The binder, a nanobody, covers a patch of the bacterial phenylacetic acid degradation protein made up of a helix near the N-terminus, the loop that follows it and the edge of a second loop from further along the chain. All structures and outcomes here are in silico predictions, not measurements.

Target sequence: MSQQLPGLAELQATTIGLLPETLGLRFTAAAPDKIVAELPVTRALCTQPGTLHGGAIMAFADTLGAYGTALNLPEGAGTTTIESKTNFFARGIEGEKVIGECTPLHLRRRTMVWQTRVTRADGTLVAQITQTQIVLPPAKRPR

Starting nanobody, numbered sequentially rather than by an antibody scheme: EVQLVESGGGLVQAGGSLRLSCVASGIILEDHRMAWYRQPPGNERDWVATIFYDRTAYADSVKGRFTVSRDNAKNTLYLQMNSLEPEDTATYYCWDLNNRIWGQGTLVTVSS

Predicted starting complex, target first:
Amino acid sequence: MSQQLPGLAELQATTIGLLPETLGLRFTAAAPDKIVAELPVTRALCTQPGTLHGGAIMAFADTLGAYGTALNLPEGAGTTTIESKTNFFARGIEGEKVIGECTPLHLRRRTMVWQTRVTRADGTLVAQITQTQIVLPPAKRPR
Amino acid sequence: EVQLVESGGGLVQAGGSLRLSCVASGIILEDHRMAWYRQPPGNERDWVATIFYDRTAYADSVKGRFTVSRDNAKNTLYLQMNSLEPEDTATYYCWDLNNRIWGQGTLVTVSS
């Protein structure tokens, strides 16, 4: 089976019953070189009333980096996160949404590095994430 | 060893129905995200439906006509296909999202 891009509904369906669905994460674009999603800032995702939890931002971004990697994996390969670093610049605001745009910094056979920028709808930079995914080869890789 | 074996395909007139089965071995199907895909002749493989526990999602082209379900006691995934159209002609595959494993496929041909 040749590698092909999933439609957004197909991609979204992979989250049912899992953390990205619980967060309310909605994909709005998906390509091998870009994942874009929205995160509604509900009270349940806040660290205190009005303010999006830094951990929620990290979980949101982690998902985007993992999904970006998944769109670039060879058949049968897996991935895991080995590092993720977040810089926080501004707060996410309860009742609004934040937008995550995940783009590649490095896509190679063994490692993939992503940058995710998290912004408010008005363009304010909320956080920047750099995330390293390692590519896990299939157990019995053909030569 | 994980195996997925589809069955229930065949030739059917437009407007008819078919029920596809996917019997799983080597996994407890209830614990996995499972999906149906289809590959029309000469075309790319298209997503049809996904199921995980009691949650389901469908491609727009099949919503309202197809129903995905599972029987955990039989470790079997089903696809009930109603109001079939010629454009539904394809080889249908079940897919284990957790293990990233395909079945061998079952051919459905819908005649006009």
């Amino acid at each position: 089976m040749s590698q092909q891009l999933p439609g957004l509904a197909e991609l979204q369906a992979t989250t049912i019953g899992l953390l990205p669905e619980t967060l309310g994460l909605r994909f709005t674009a998906a390509a091998p070189d870009k994942i874009v999603a929205e995160l509604p800032v509900t009270r349940a995702l806040c660290t205190q009333p009005g303010t999006l939890h830094g951990g929620a931002i990290m979980a949101f971004a982690d998902t985007l980096g993992a999904y970006g990697t998944a769109l670039n994996l060879p058949e049968g390969a897996g991935t895991t996160t080995i590092e993720s670093k977040t810089n926080f610049f501004a707060r996410g605001i309860e009742g609004e949404k934040v937008i995550g745009e995940c783009t590649p910094l490095h896509l190679r056979r063994r490692t993939m590095v992503w940058q995710t920028r998290v912004t408010r709808a008005d363009g304010t930079l909320v956080a920047q994430i750099t995330q390293t995914q390692i590519v896990l080869p299939p157990a019995k890789r053909p030569r | 060893e994980v195996q997925l074996v589809e069955s229930g395909g065949g030739l059917v007139q437009a407007g008819g129905s078919l029920r596809l089965s996917c019997v799983a071995s080597g996994i407890i199907l209830e614990d996995h995200r499972m999906a149906w895909y289809r590959q029309p002749p000469g075309n790319e493989r298209d997503w049809v439906a996904t199921i995980f526990y009691d949650r389901t999602a469908y491609a727009d082209s099949v919503k309202g006509r197809f129903t995905v379900s599972r029987d955990n006691a039989k470790n079997t995934l089903y696809l009930q296909m109603n109001s079939l159209e010629p454009e539904d002609t394809a080889t249908y595959y079940c897919w284990d999202l957790n293990n990233r494993i395909w079945g061998q496929g079952t051919l459905v041909t819908v005649s006009s």

In the starting model, the binder's framework residues Y37 and W47 lie against the target helix, where Y37 hydrogen-bonds to target E10. The binder's CDR2 loop covers target A13 and I16 through L18, and forms a salt bridge with target E21. Each variant below applies swaps to the working design, the best binder up to that point.

## Variant 1: T56Q

T56Q, in CDR2, performs on par with the starting design in silico. Threonine and the longer glutamine both only graze target I16, which suggests that this position contributes little directly. The working design keeps T56.

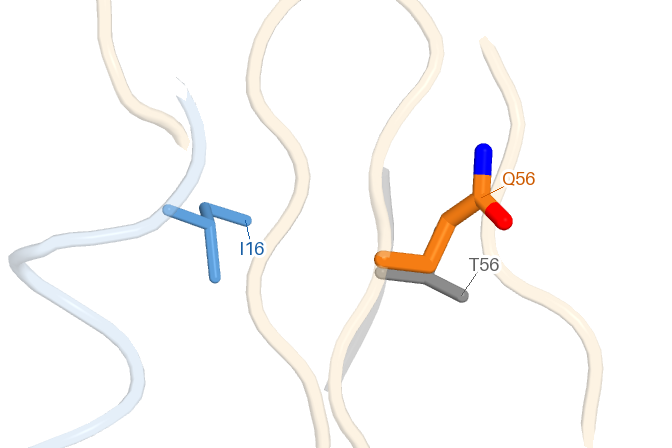
T56Q is shown beside target I16, with the old side chain in gray, the new one in orange and target residues in blue. In every panel, a dashed line is a polar contact in that particular model; the description keeps to bonds found in a majority of the models.

## Variant 2: R33M+A57Q

R33M+A57Q, in CDR1 and CDR2, underperforms by a wide margin in silico and is discarded. In the working design, R33 hydrogen-bonds to the backbone of target T14 and rests against target L18, while A57 meets target A13. The variant cannot be placed reliably. Methionine cannot make that hydrogen bond, and glutamine may crowd A13, but their effects are not separated.

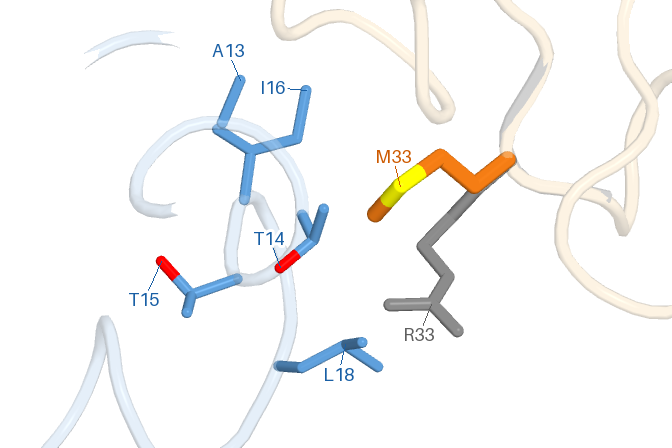
R33M is shown near target T14 and L18, with the variant overlaid on the earlier pose.

## Variant 3: R33K+T50N

R33K+T50N also underperforms heavily in silico and is dropped. Lysine retains the charge of R33 but changes its hydrogen-bonding geometry toward target T14. In CDR2, asparagine removes the methyl group of T50, a residue that sits against target A13. With no dependable pose, either swap could be responsible.

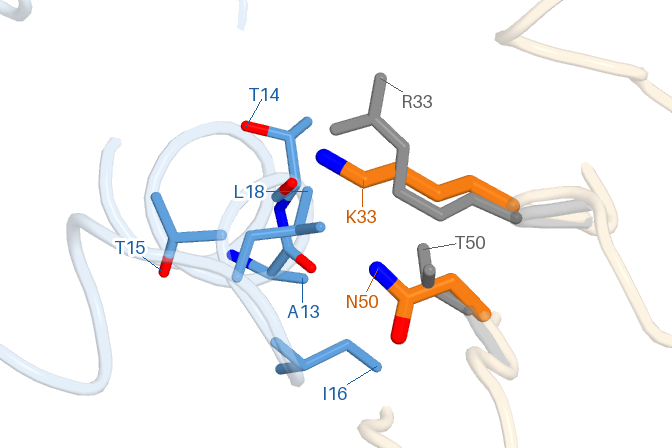
R33K+T50N is overlaid on the earlier pose near target A13, T14 and L18.

## Variant 4: L97N

With L97N, in CDR3, the binder underperforms in silico, and L97 is retained. Leucine lies against target T14, whereas the asparagine variant has no well-defined pose. A smaller, polar amide plausibly covers the threonine's methyl group less well.

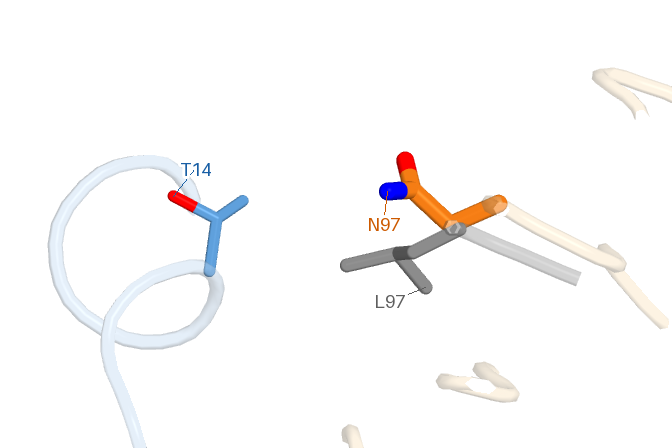
L97N is shown next to target T14.

## Variant 5: F52W

F52W, in CDR2, underperforms sharply in silico and is not kept. F52 lies across target I16, G17 and L18, and the model finds no convincing placement with tryptophan. Because glycine leaves the target backbone exposed here, the larger, rigid ring may have no recess to enter.

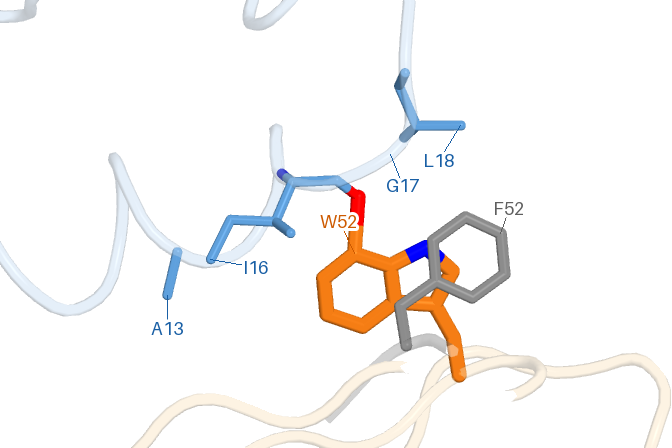
F52W is shown beside target I16, G17 and L18.

## Variant 6: A57P+L97I

In silico, A57P+L97I greatly underperforms the working design, which stays unchanged. The original residues contact target A13 and T14, respectively, and the variant's pose is uncertain. Proline may distort the CDR2 backbone, and isoleucine branches closer to the main chain than leucine, but neither is tested alone.

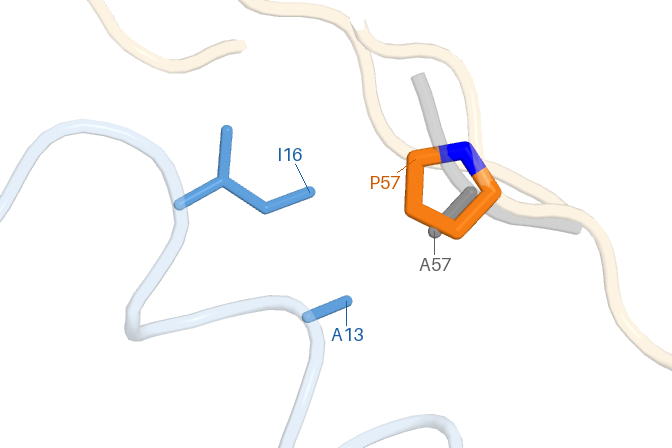
A57P is shown near target A13 and I16.

## Variant 7: R100I

R100I, in CDR3, strongly underperforms in silico, so arginine stays. R100 only brushes target P74, G76 and A77, yet the variant has no reliable pose. Such light contact does not explain so large a loss, though isoleucine does lack arginine's reach and its ability to hydrogen-bond to exposed backbone.

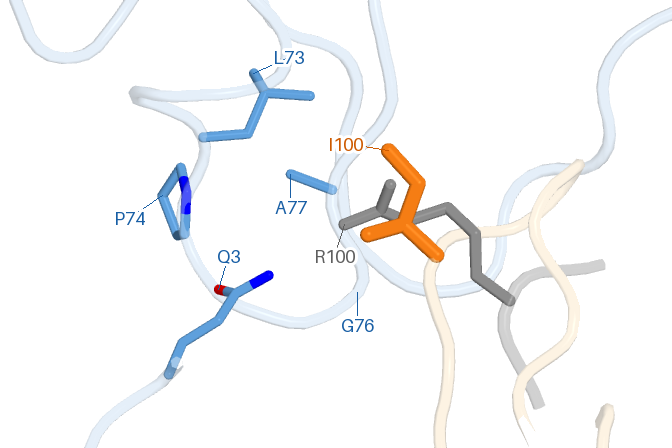
R100I is shown beside the target loop containing P74, G76 and A77.

## Variant 8: R33Q+T56V

R33Q+T56V outperforms the starting design by a wide margin in silico and becomes the working design. Q33 preserves the hydrogen bond to the backbone of target T14 but gives up arginine's contact with target L18. V56, like threonine, skims target I16. A shorter, neutral donor may suit this uncharged patch, although the contacts alone neither account for the gain nor assign it to one swap.

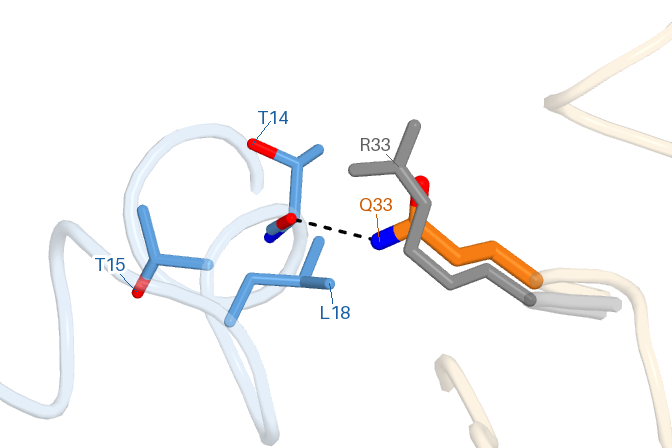
R33Q is shown with target T14, T15 and L18.

## Variant 9: R55G+A57L

The CDR2 pair R55G+A57L underperforms severely in silico and is set aside. Glycine removes the side chain that lies against target I16 and forms the salt bridge with target E21, while leucine adds bulk where A57 meets target A13. Either change could explain why no credible pose emerges.

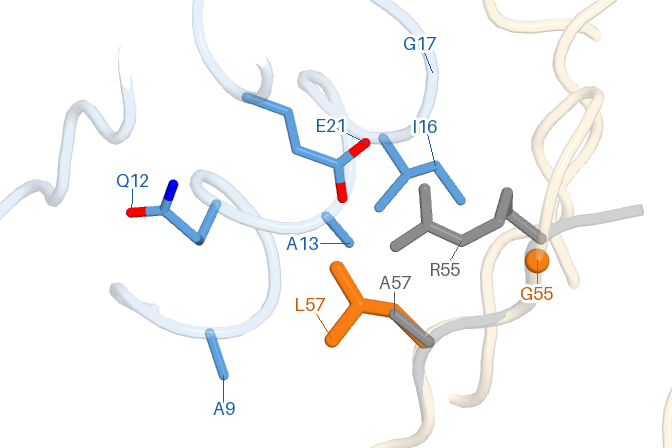
R55G+A57L is overlaid on the earlier pose near target A13, I16 and E21.

## Variant 10: V56M+A57F

V56M+A57F underperforms the working design by far in silico and is not carried forward. V56 is marginal to target I16, A57 sits directly against target A13, and the variant cannot be positioned with confidence. Since position 56 accepts the long glutamine, crowding by F57 is the likelier cause.

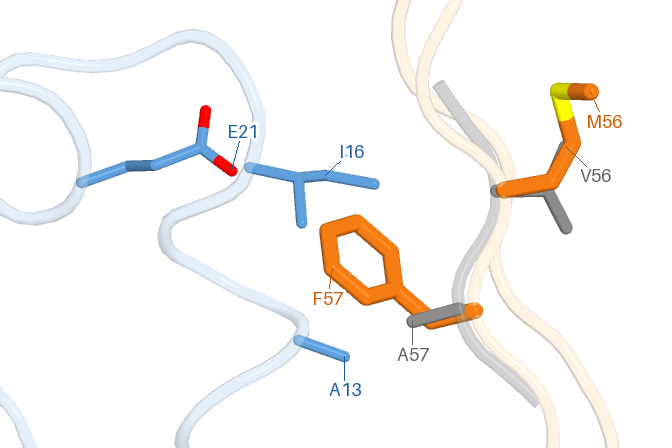
V56M+A57F is overlaid on the earlier pose near target A13, I16 and E21.

## Variant 11: D31N

D31N, in CDR1, outperforms the working design in silico and is adopted. Neither residue makes lasting contact with the target, so the contacts offer no explanation. Removing a negative charge might alter the loop's shape or ease long-range repulsion from the target's glutamates.

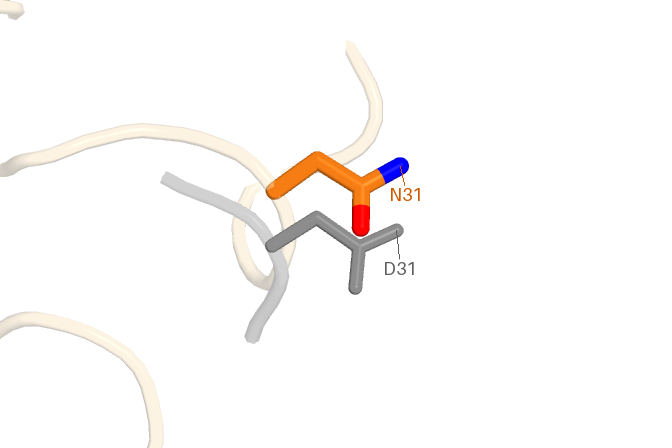
D31N is shown with no target residue near enough to be drawn.

## Variant 12: I28T+V56T

I28T+V56T matches the working design in silico and does not replace it. Position 28, in CDR1, has no persistent target contact with either residue, and position 56 still grazes target I16. Binder Q33 adds packing against target T14, without evident benefit. Restoring T56 at no apparent cost suggests that R33Q supplied most of the gain in variant 8.

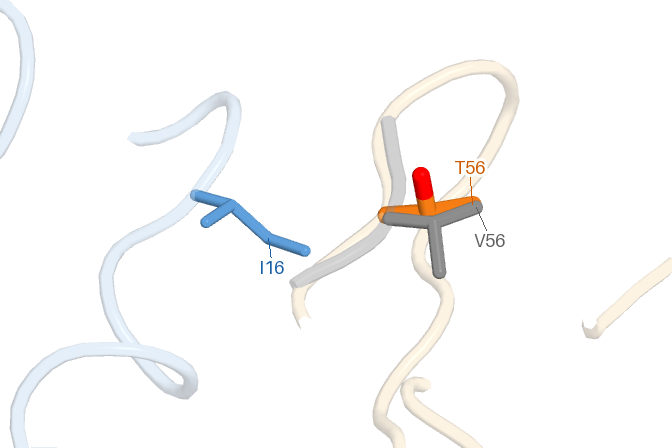
V56T is shown next to target I16.

## Variant 13: F52N+L97H

With F52N+L97H, the binder outperforms the working design in silico, and both swaps are kept. F52 had rested on target I16 and L18. N52 still touches I16 and also hydrogen-bonds to its backbone, while neighboring binder Y53 now covers target G17 and L18. H97 contacts target T14 more lightly than leucine did, and binder Q33 packs against that threonine. The smaller N52 may satisfy exposed backbone while making room for Y53, but the credit cannot be divided between the swaps.

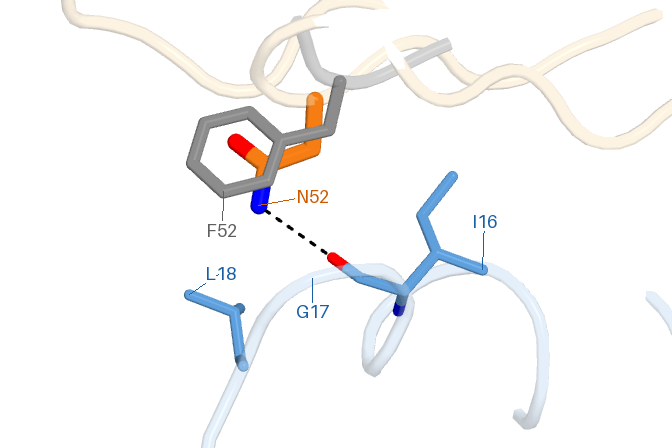
F52N is shown with target I16, G17 and L18.

## Variant 14: Q33M+N99T

In silico, Q33M+N99T is level with the working design, which is retained. M33 keeps the packing against target T14 but loses the backbone hydrogen bond. In CDR3, T99 drops the faint contact of N99 with target G76, and binder Y53 loses contact with target L18. The hydrogen bond therefore seems dispensable in this setting, which makes A57Q the stronger suspect in variant 2.

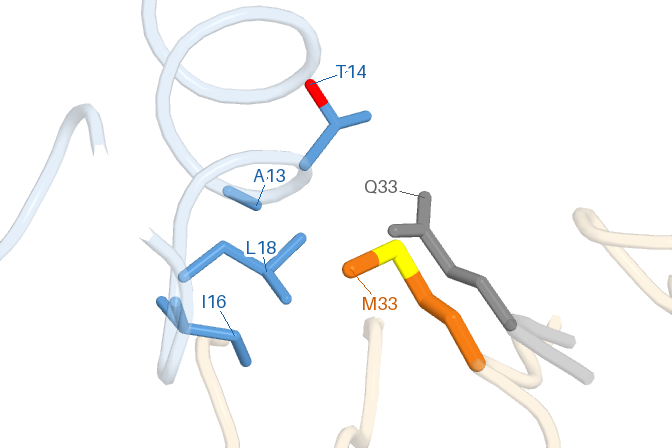
Q33M is shown near target A13, T14, I16 and L18.

## Variant 15: N52D+A57P

N52D+A57P underperforms drastically in silico and is dropped, with no trustworthy pose. Aspartate lacks the amide donor of N52, which bonds to the backbone of target I16, and brings a negative charge to that loop. Proline again replaces the alanine facing target A13, as in variant 6, so the cost of D52 itself is unknown.

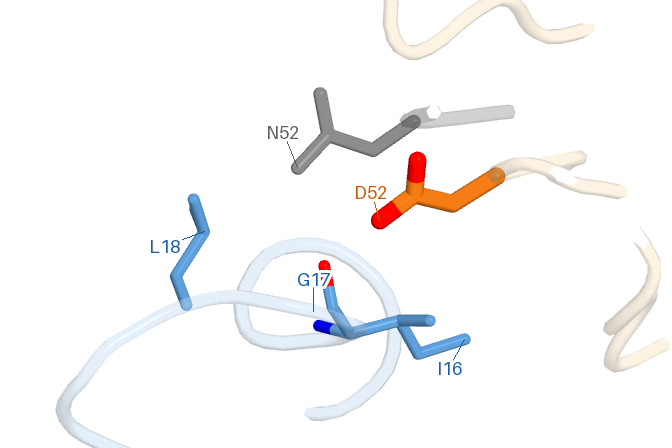
N52D is shown beside target I16, G17 and L18.

## The resulting design

The best design overall is variant 13, which carries D31N+R33Q+F52N+T56V+L97H. It far outperforms the starting nanobody in silico and has a confidently predicted interface.

Final sequence: EVQLVESGGGLVQAGGSLRLSCVASGIILENHQMAWYRQPPGNERDWVATINYDRVAYADSVKGRFTVSRDNAKNTLYLQMNSLEPEDTATYYCWDHNNRIWGQGTLVTVSS

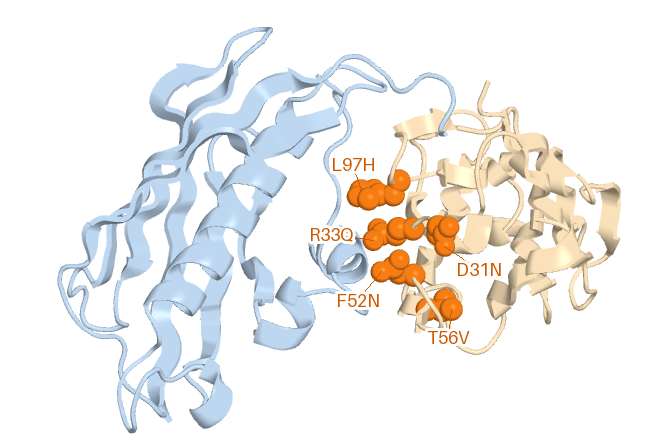
The final complex is shown with the target in pale blue, the binder in pale orange and the side chains that differ from the start as orange spheres.

## What the target asks of a binder

The predictions favor compact side chains along the target helix. Binder T50 and A57 sit against target A13, and every variant replacing either fares far worse, though always alongside another swap. The untested framework contacts persist: binder Y37 bonds to target E10, W47 covers target A9, E10 and A13, and the R45 backbone bonds to target Q4.

At target T14, the predictions favor a neutral, medium-length residue at binder position 33, with glutamine retained and methionine tolerated. Along target I16 to L18, the favored arrangement is a small amide at binder position 52 beside the aromatic Y53, obtained together with H97. Binder arginines are best kept at 55, which pairs with target E21, and at 100, which bonds to the backbone of target A77 in the final model. Away from direct contact, asparagine is preferred to aspartate at binder position 31, while 28, 56 and 99 appear tolerant.

The models disfavor tryptophan at binder position 52, asparagine at 97 and isoleucine at 100, each tested alone, and they suggest avoiding bulk or proline at 57.